# Reshaping a nanobody against TabA

The target was the bacterial toxin-antitoxin biofilm protein TabA.

Target sequence: MVIDTLDNAHRYECLHPRFKAAFDFLRNPSVNELPAGRTDLAGDALFALTQSYETRPIQEGKLEAHRRYIDIQFLVDGEEFVGYAPLTNQKVSAPHDDAKDIAFYEGEAWFTLLRKNMFAIFFPQDAHLPSRHTDKPSAVKKIVLKIAVSS

Starting nanobody, numbered sequentially along the chain: QVQLVESGGGLVQPGGSLRLSCAASGFTFSKFTMTWVRQAPGKGPEWIADISRSGRPLRDDSTKGRFTISRDNAKNTLYLQMTSLKPEDTALYYCTAQDTEHLSAPGVKFYRGPGTQVTVSS

Predicted starting complex, target first:
Amino acid sequence: MVIDTLDNAHRYECLHPRFKAAFDFLRNPSVNELPAGRTDLAGDALFALTQSYETRPIQEGKLEAHRRYIDIQFLVDGEEFVGYAPLTNQKVSAPHDDAKDIAFYEGEAWFTLLRKNMFAIFFPQDAHLPSRHTDKPSAVKKIVLKIAVSS
Amino acid sequence: QVQLVESGGGLVQPGGSLRLSCAASGFTFSKFTMTWVRQAPGKGPEWIADISRSGRPLRDDSTKGRFTISRDNAKNTLYLQMTSLKPEDTALYYCTAQDTEHLSAPGVKFYRGPGTQVTVSS
């Protein structure tokens, strides 16, 4: 798992062949004006999900993980808490759904704050619990880059 | 079958008002973030406003208070109240819907309507 600011994203571009293209997309100021939706950068190998939502309480979420995709979750506007735990032997809350590339887990998580211009990278072994608040709902605009694990 | 159908567009004089509607069917409307987007000829899409599942507007709209987004979950309908219309507001207006239960999934559902034309001219 990586958490950093967009200015430092170049440090992580060696971790996958498509990360440079993913971060170059985020560096373009025009992404700040994208509506909710999907933008293809390289078909199913690399695409962006632009999202707008209200955060939910930490207590209402479950840890999730993906098998086919790496997430780069970038905050365009607002802030949210994101939970993290390394995926080990957690009790499965919902089994992997191949169509949605998602499974859910019970367990404890460490929470940190993601702010505007920050990103998190979640690999398949990184269970995560995004889109949370501790006190009051807040509005978030987020871009999730989905990068296929195999190039 | 999922449908989003916009209505209420048309020709209006500068300074006029319109109320746009987006009727939704084929999905659980109350679980989706709803958005109004416009696109003028030769321009990219412009985000106007979005509204949470609970009916809370999520951000200041780009029209600086001239447009008001609202929703009626009992009627599965999204609204845009437009006031003080200007020629620059001429565009195709469409609604989108985003599933908020599976935000990180690559198969997260996004829906878009065909839009309704708004033309502001003398």

Every structure and every change in binding came from prediction, not from measurement.

## Ala105→Ser

We began in the nanobody's CDR3 loop, where Ala105 rested against target Lys100. With serine there, the modelled interaction got stronger, and this variant became the running best. Ser105 kept the contact and added a hydrogen bond to the lysine's backbone, probably the benefit of a hydroxyl with little extra bulk.

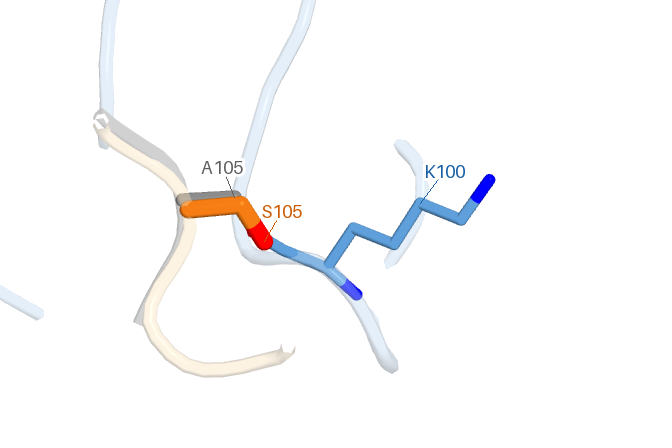
Ala105→Ser beside target Lys100, with the old side chain gray, the new one orange and target residues blue. Each close-up shows one of several predicted models, with close polar atoms joined by dashes; only those that persist from model to model count as bonds in the text.

## Ser52→Pro

In CDR2, binder Ser52 lay against target Glu54. Proline in its place weakened the modelled interaction. It still touched Glu54, so the contacts offered little explanation; its ring may have constrained the loop unfavorably.

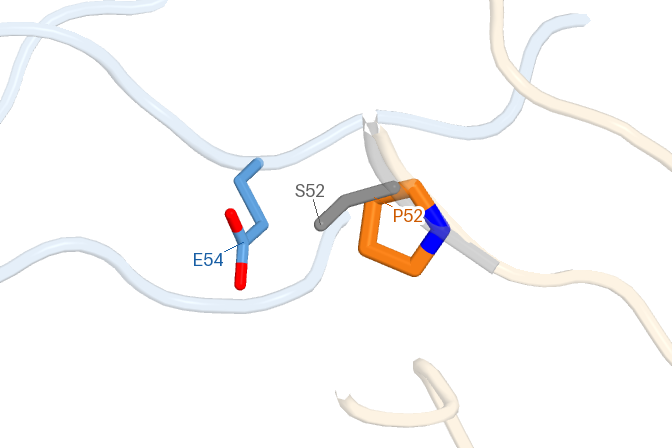
Binder Ser52→Pro beside target Glu54.

## Ser52→Asp

The same serine beside target Glu54 then became aspartate. The modelled interaction came out weaker than in the running best. Two negative charges now sat close together, likely repelling each other, and binder Ser54 lost its hydrogen bond to that glutamate.

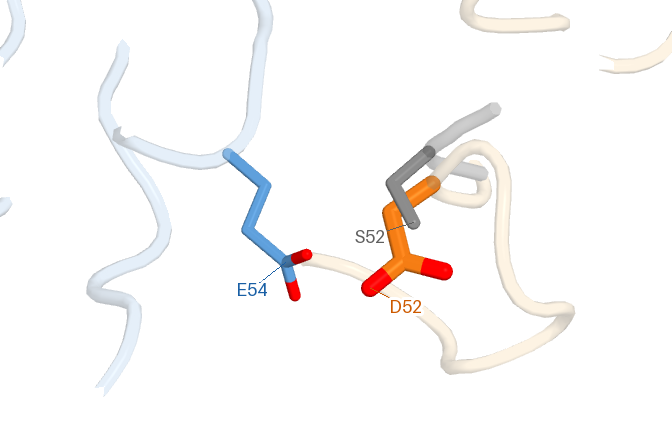
Binder Ser52→Asp with target Glu54.

## Arg56→Val

Binder Arg56 formed a salt bridge with target Glu54 and a hydrogen bond to the backbone of target Pro137. Substituting valine made the modelled interaction weaker. Valine only grazed Glu54, apparently lacking the reach and charge to replace either link.

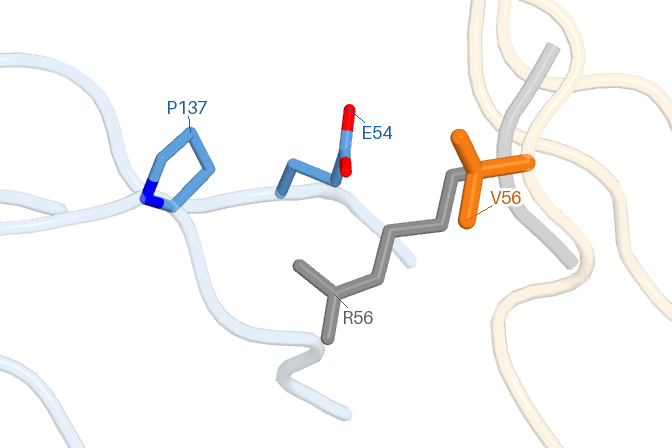
Binder Arg56→Val with target Glu54 and Pro137.

## Phe110→Leu

Back in CDR3, Phe110 covered target Ala36 and Gly37. When it became leucine, the modelled interaction weakened. Leucine touched target Gly37 and Arg38 but left Ala36, suggesting that a flat ring better suited this stretch of small residues.

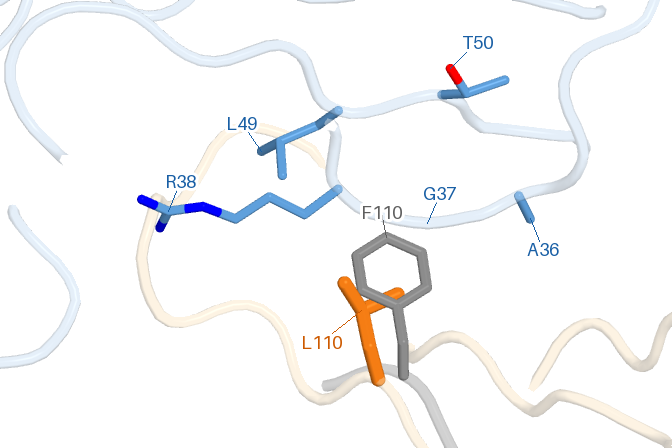
Phe110→Leu with target Ala36, Gly37 and Arg38.

## Ser104→Lys

Binder Ser104 hydrogen-bonded to target Gln73 and, through its backbone, to target Lys146. With lysine here, the modelled interaction got much weaker. No reliable bound arrangement emerged, so we could only suspect that a long, positive side chain fitted poorly in a small polar site near another lysine.

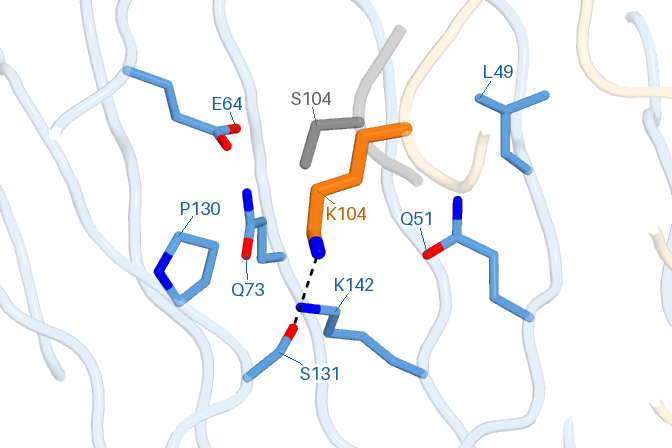
Ser104→Lys among target Gln51, Glu64, Gln73 and Lys142.

## Leu103→Asp

Binder Leu103 nestled against target Gln51 and Tyr53, its backbone hydrogen-bonded to the glutamine. Changing it to aspartate weakened the modelled interaction. Aspartate merely brushed target Gln51 and Ser131, and binder Thr33, Ser105 and Val108 lost packing contacts. Leucine's nonpolar bulk had probably helped seat the loop.

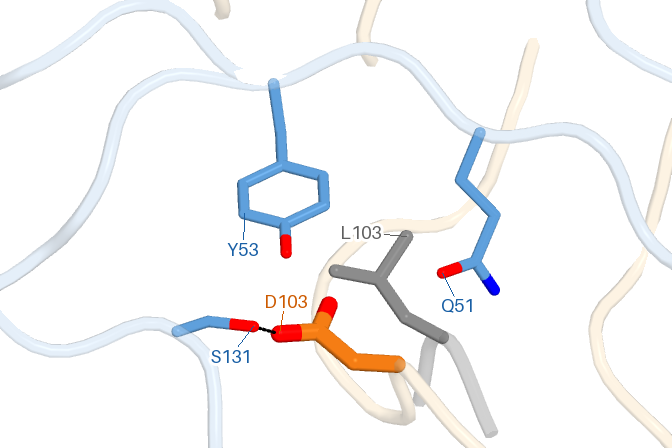
Leu103→Asp with target Gln51, Tyr53 and Ser131.

## His102→Met, Ser105→Trp and Pro106→Trp

This variant put methionine at binder His102, which lightly touched target Lys100 and Phe104, and tryptophans at Ser105 and Pro106. The serine bonded to target Lys100, while the proline sat among target Phe47, Tyr69, Lys100, Asp101 and Lys146. The modelled interaction became far weaker, and the nanobody could not be placed with confidence. Crowding by two large rings was plausible, though no substitution was tested separately.

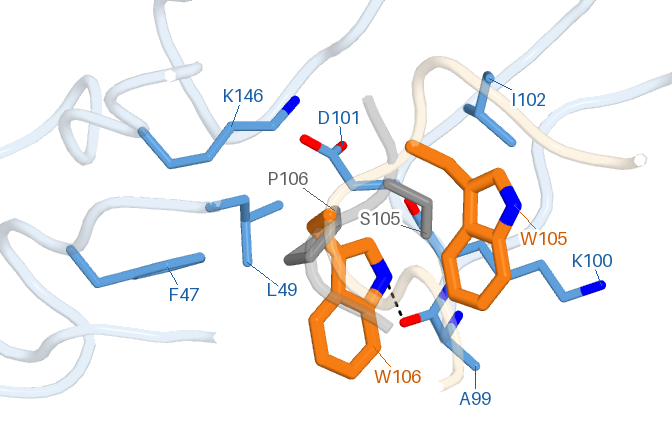
Pro106→Trp and Ser105→Trp with target Phe47, Lys100, Asp101 and Lys146.

## Asp50→Thr, Arg56→Lys and Arg59→His

In CDR2, Asp50 hydrogen-bonded to target Ser52, Arg56 held target Glu54 and Pro137, and Arg59 leaned on target Lys141. They became threonine, lysine and histidine, respectively. The modelled interaction weakened sharply, leaving no dependable structure to inspect. Keeping a positive charge at position 56 was not enough, perhaps because several polar contacts were disturbed together.

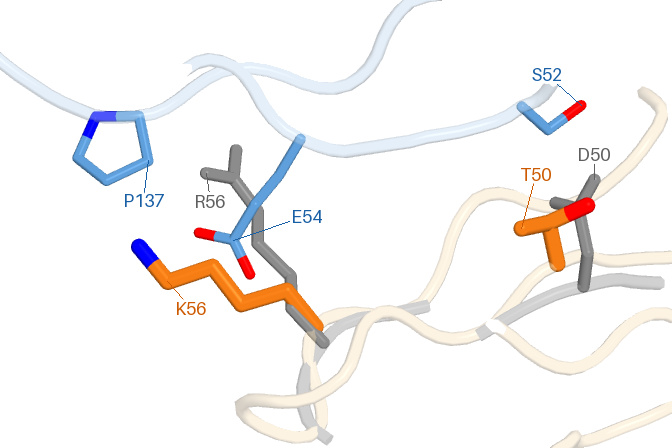
Binder Arg56→Lys and Asp50→Thr with target Ser52, Glu54 and Pro137.

## Arg56→Trp, His102→Asp and Ser105→Thr

Here tryptophan replaced binder Arg56, the partner of target Glu54 and Pro137, while aspartate and threonine replaced His102 and Ser105, both near target Lys100. The result was a much weaker modelled interaction, with no trustworthy placement. Tryptophan could not have preserved the salt bridge, but the blame could not be apportioned.

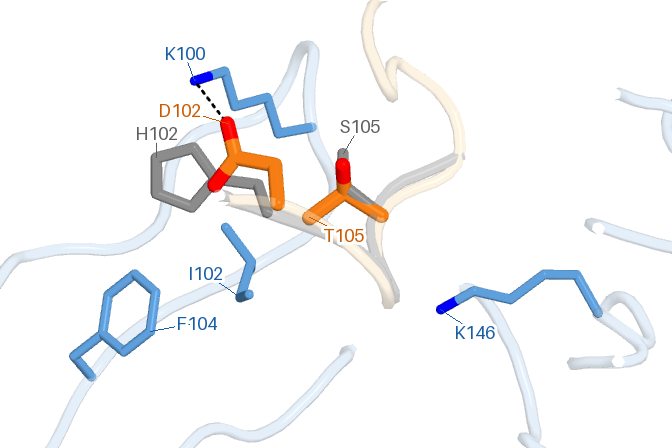
Ser105→Thr and His102→Asp with target Lys100, Ile102 and Phe104.

## Thr33→Val, Ser54→Asp and Ser105→Phe

Binder Thr33, in CDR1, hydrogen-bonded to the backbone of target Ser52, Ser54 to target Glu54, and Ser105 to the backbone of target Lys100. With valine, aspartate and phenylalanine in their places, the modelled interaction got far weaker. All three bonds vanished, and Asp54 brought negative charge next to target Glu54. Phe105 still touched the lysine, but packing apparently could not compensate.

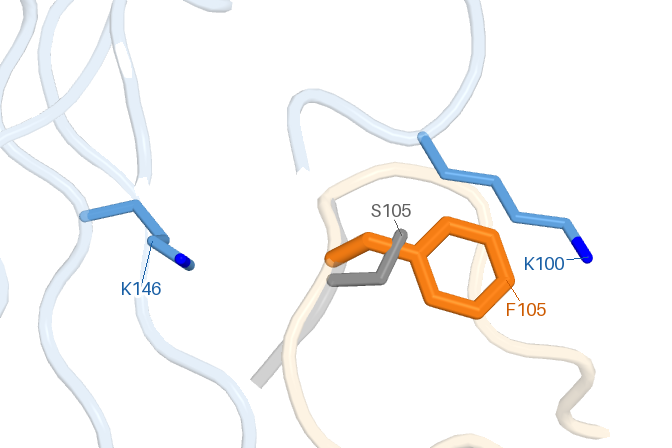
Ser105→Phe with target Lys100 and Lys146.

## Thr33→Ser, Gln98→Asn and Val108→Ile

Binder Thr33 and Gln98 both bonded to the backbone of target Ser52, with Gln98 also touching target Ala36 and Gln51; Val108 met target Leu49. They became serine, asparagine and isoleucine, and the modelled interaction weakened. Ser33 kept its bond but lost packing, Ile108 stayed on target Leu49, and Asn98 retained only target Ala36. The smaller side chains may have loosened the fit in this setting.

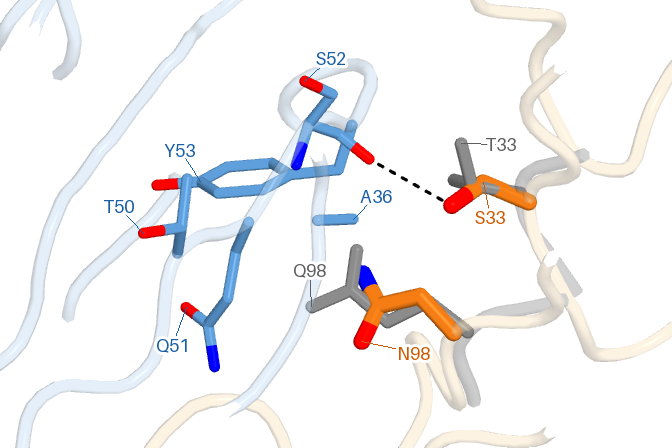
Gln98→Asn and Thr33→Ser with target Ala36, Gln51 and Ser52.

## Thr33→Ser, Glu101→Leu and Gly107→Asn

Serine again replaced binder Thr33 against target Ser52, now with leucine at Glu101 and asparagine at Gly107, two positions without steady target contacts. This gave a weaker modelled interaction. Asn107 gained a hydrogen bond to the backbone of target Ala99, while Ser33 kept its bond but lost packing. The mixed contacts did not settle the cause.

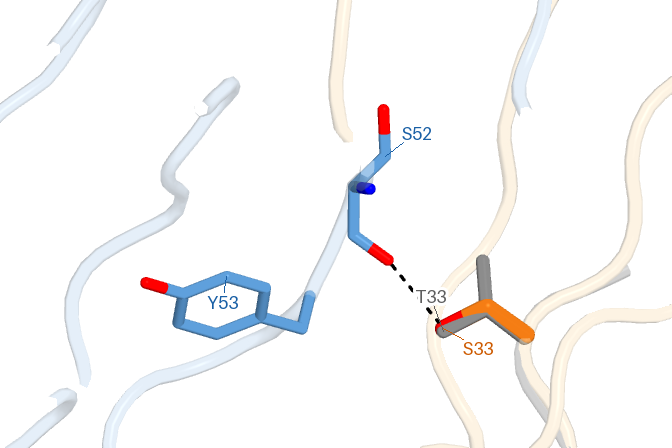
Thr33→Ser with target Ser52 and Tyr53.

## Gln98→Asn, Ser105→Glu and Phe110→Thr

Binder Gln98 and Ser105 bonded to the target backbone at Ser52 and Lys100, and Phe110 covered target Ala36 and Gly37. Substituting asparagine, glutamate and threonine weakened the modelled interaction greatly. Both backbone bonds disappeared, Thr110 reached only target Gly37, and binder Ser54 and Ser104 lost hydrogen bonds too. Glu105 touched target Lys100 and Ile102 without forming a salt bridge, so the losses probably accumulated with little in return.

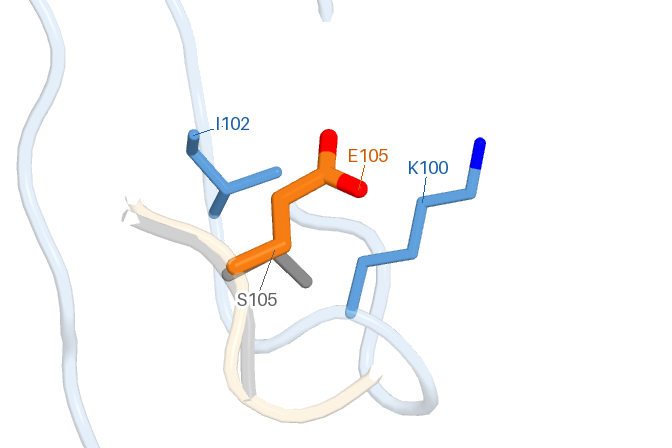
Ser105→Glu with target Lys100 and Ile102.

## Arg53→Trp, Gly107→Asn and Val108→Ile

The running best still carried only Ala105→Ser. Its Arg53 sat near the target's own Arg56, Gly107 had no steady partner, and Val108 touched target Leu49. With tryptophan, asparagine and isoleucine at these positions, the modelled interaction grew stronger, and all three were carried forward.

Trp53 lay against target Arg56, Asn107 bonded to the backbone of target Ala99, and Ile108 stayed on target Leu49. Binder His102 also gained a hydrogen bond to target Lys100. Trading charge repulsion for an aromatic ring against arginine was an appealing explanation, but no variant isolated it.

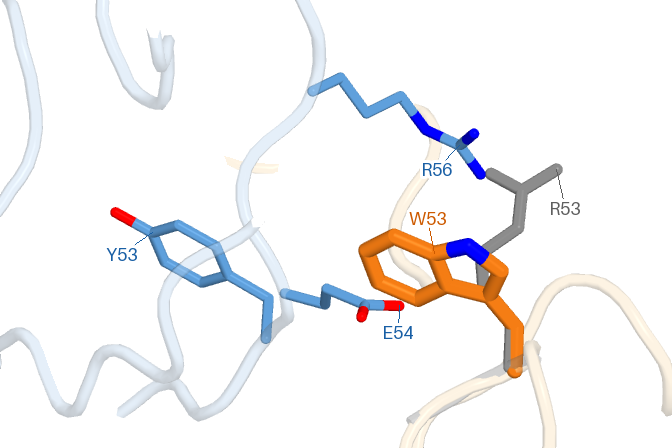
Arg53→Trp with target Tyr53, Glu54 and Arg56.

## Thr33→Ser, Pro57→Thr and Gln98→Asn

Binder Thr33 and Gln98, still bonded to the backbone of target Ser52, became serine and asparagine, while Pro57, with no steady contact, became threonine. The modelled interaction strengthened, making this the running best.

This time Ser33 kept its packing, and Asn98 bonded to both the backbone and side chain of target Ser52. Thr57 only skimmed target Ala139, while framework Trp47 gained a backbone hydrogen bond to target Glu33. Ser33 and Asn98 had appeared together in a losing variant, so context seemed to matter. Removing proline may have let the nanobody settle differently, though the newly inherited substitutions could also have contributed.

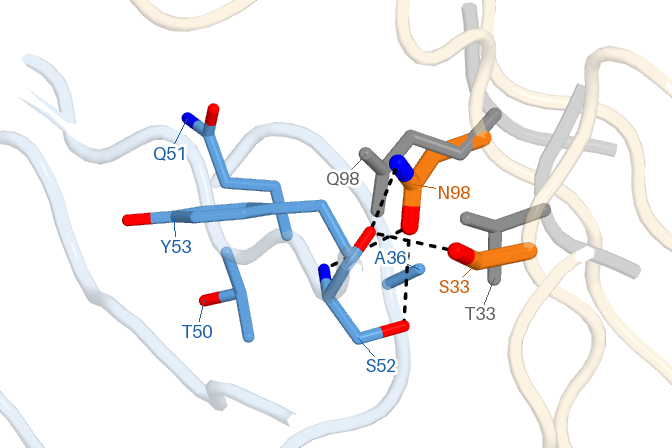
Gln98→Asn and Thr33→Ser beside target Ala36, Gln51 and Ser52.

## Ser52→Ile

Binder Ser52 now hydrogen-bonded to target Glu54. Replacing it with isoleucine left the modelled interaction weaker. Isoleucine spread across target Ser52, Tyr53 and Glu54, but the bond was gone, and binder Trp53 and Ser104 lost contacts. As with proline and aspartate, the result suggested that a small, neutral hydroxyl suited this spot.

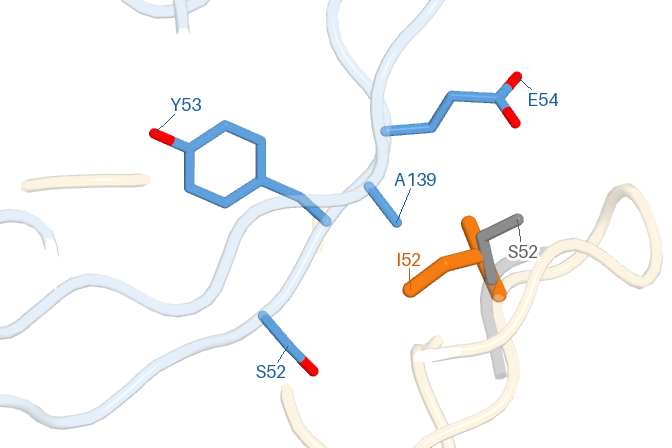
Binder Ser52→Ile with target Ser52, Tyr53 and Glu54.

## What the predictions favored for TabA

The best design overall carried Thr33→Ser, Arg53→Trp, Pro57→Thr, Gln98→Asn, Ala105→Ser, Gly107→Asn and Val108→Ile, and its modelled interaction was much stronger than the starting nanobody's.

Final sequence: QVQLVESGGGLVQPGGSLRLSCAASGFTFSKFSMTWVRQAPGKGPEWIADISWSGRTLRDDSTKGRFTISRDNAKNTLYLQMTSLKPEDTALYYCTANDTEHLSSPNIKFYRGPGTQVTVSS

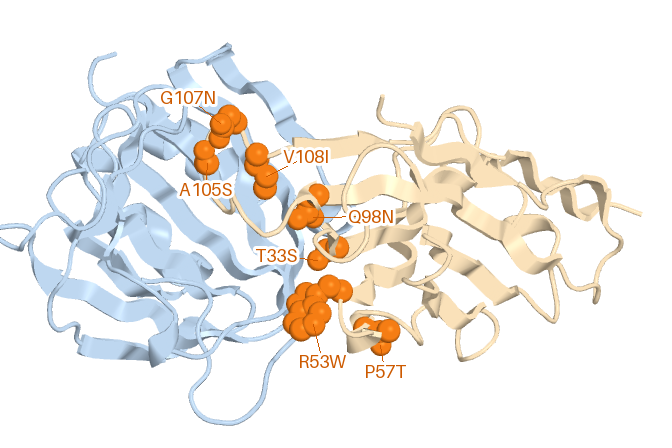
The final complex, with the target pale blue, the binder pale orange and side chains differing from the start as orange spheres.

Around target Ser52 and Glu54, the predictions favored a polar network: hydrogen-bonding side chains at binder positions 33 and 98, serines at 52 and 54, and the long, positive Arg56. Beside the target's Arg56, they favored an aromatic residue at binder position 53, though only as part of a combination.

In CDR3, they favored small serines at 104 and 105, with Ser105 the only gain traced to a single substitution. Nonpolar residues supplied the packing: Leu103 on target Tyr53, Pro106 by target Phe47 and Tyr69, Ile108 on target Leu49, and Phe110 over target Ala36 and Gly37.

The predictions argued against acidic side chains near target Glu54, aspartate at binder position 103, lysine at 104, and combinations that put large residues at 105 and 106. Extra contact generally did not repay the loss of a well-placed hydrogen bond.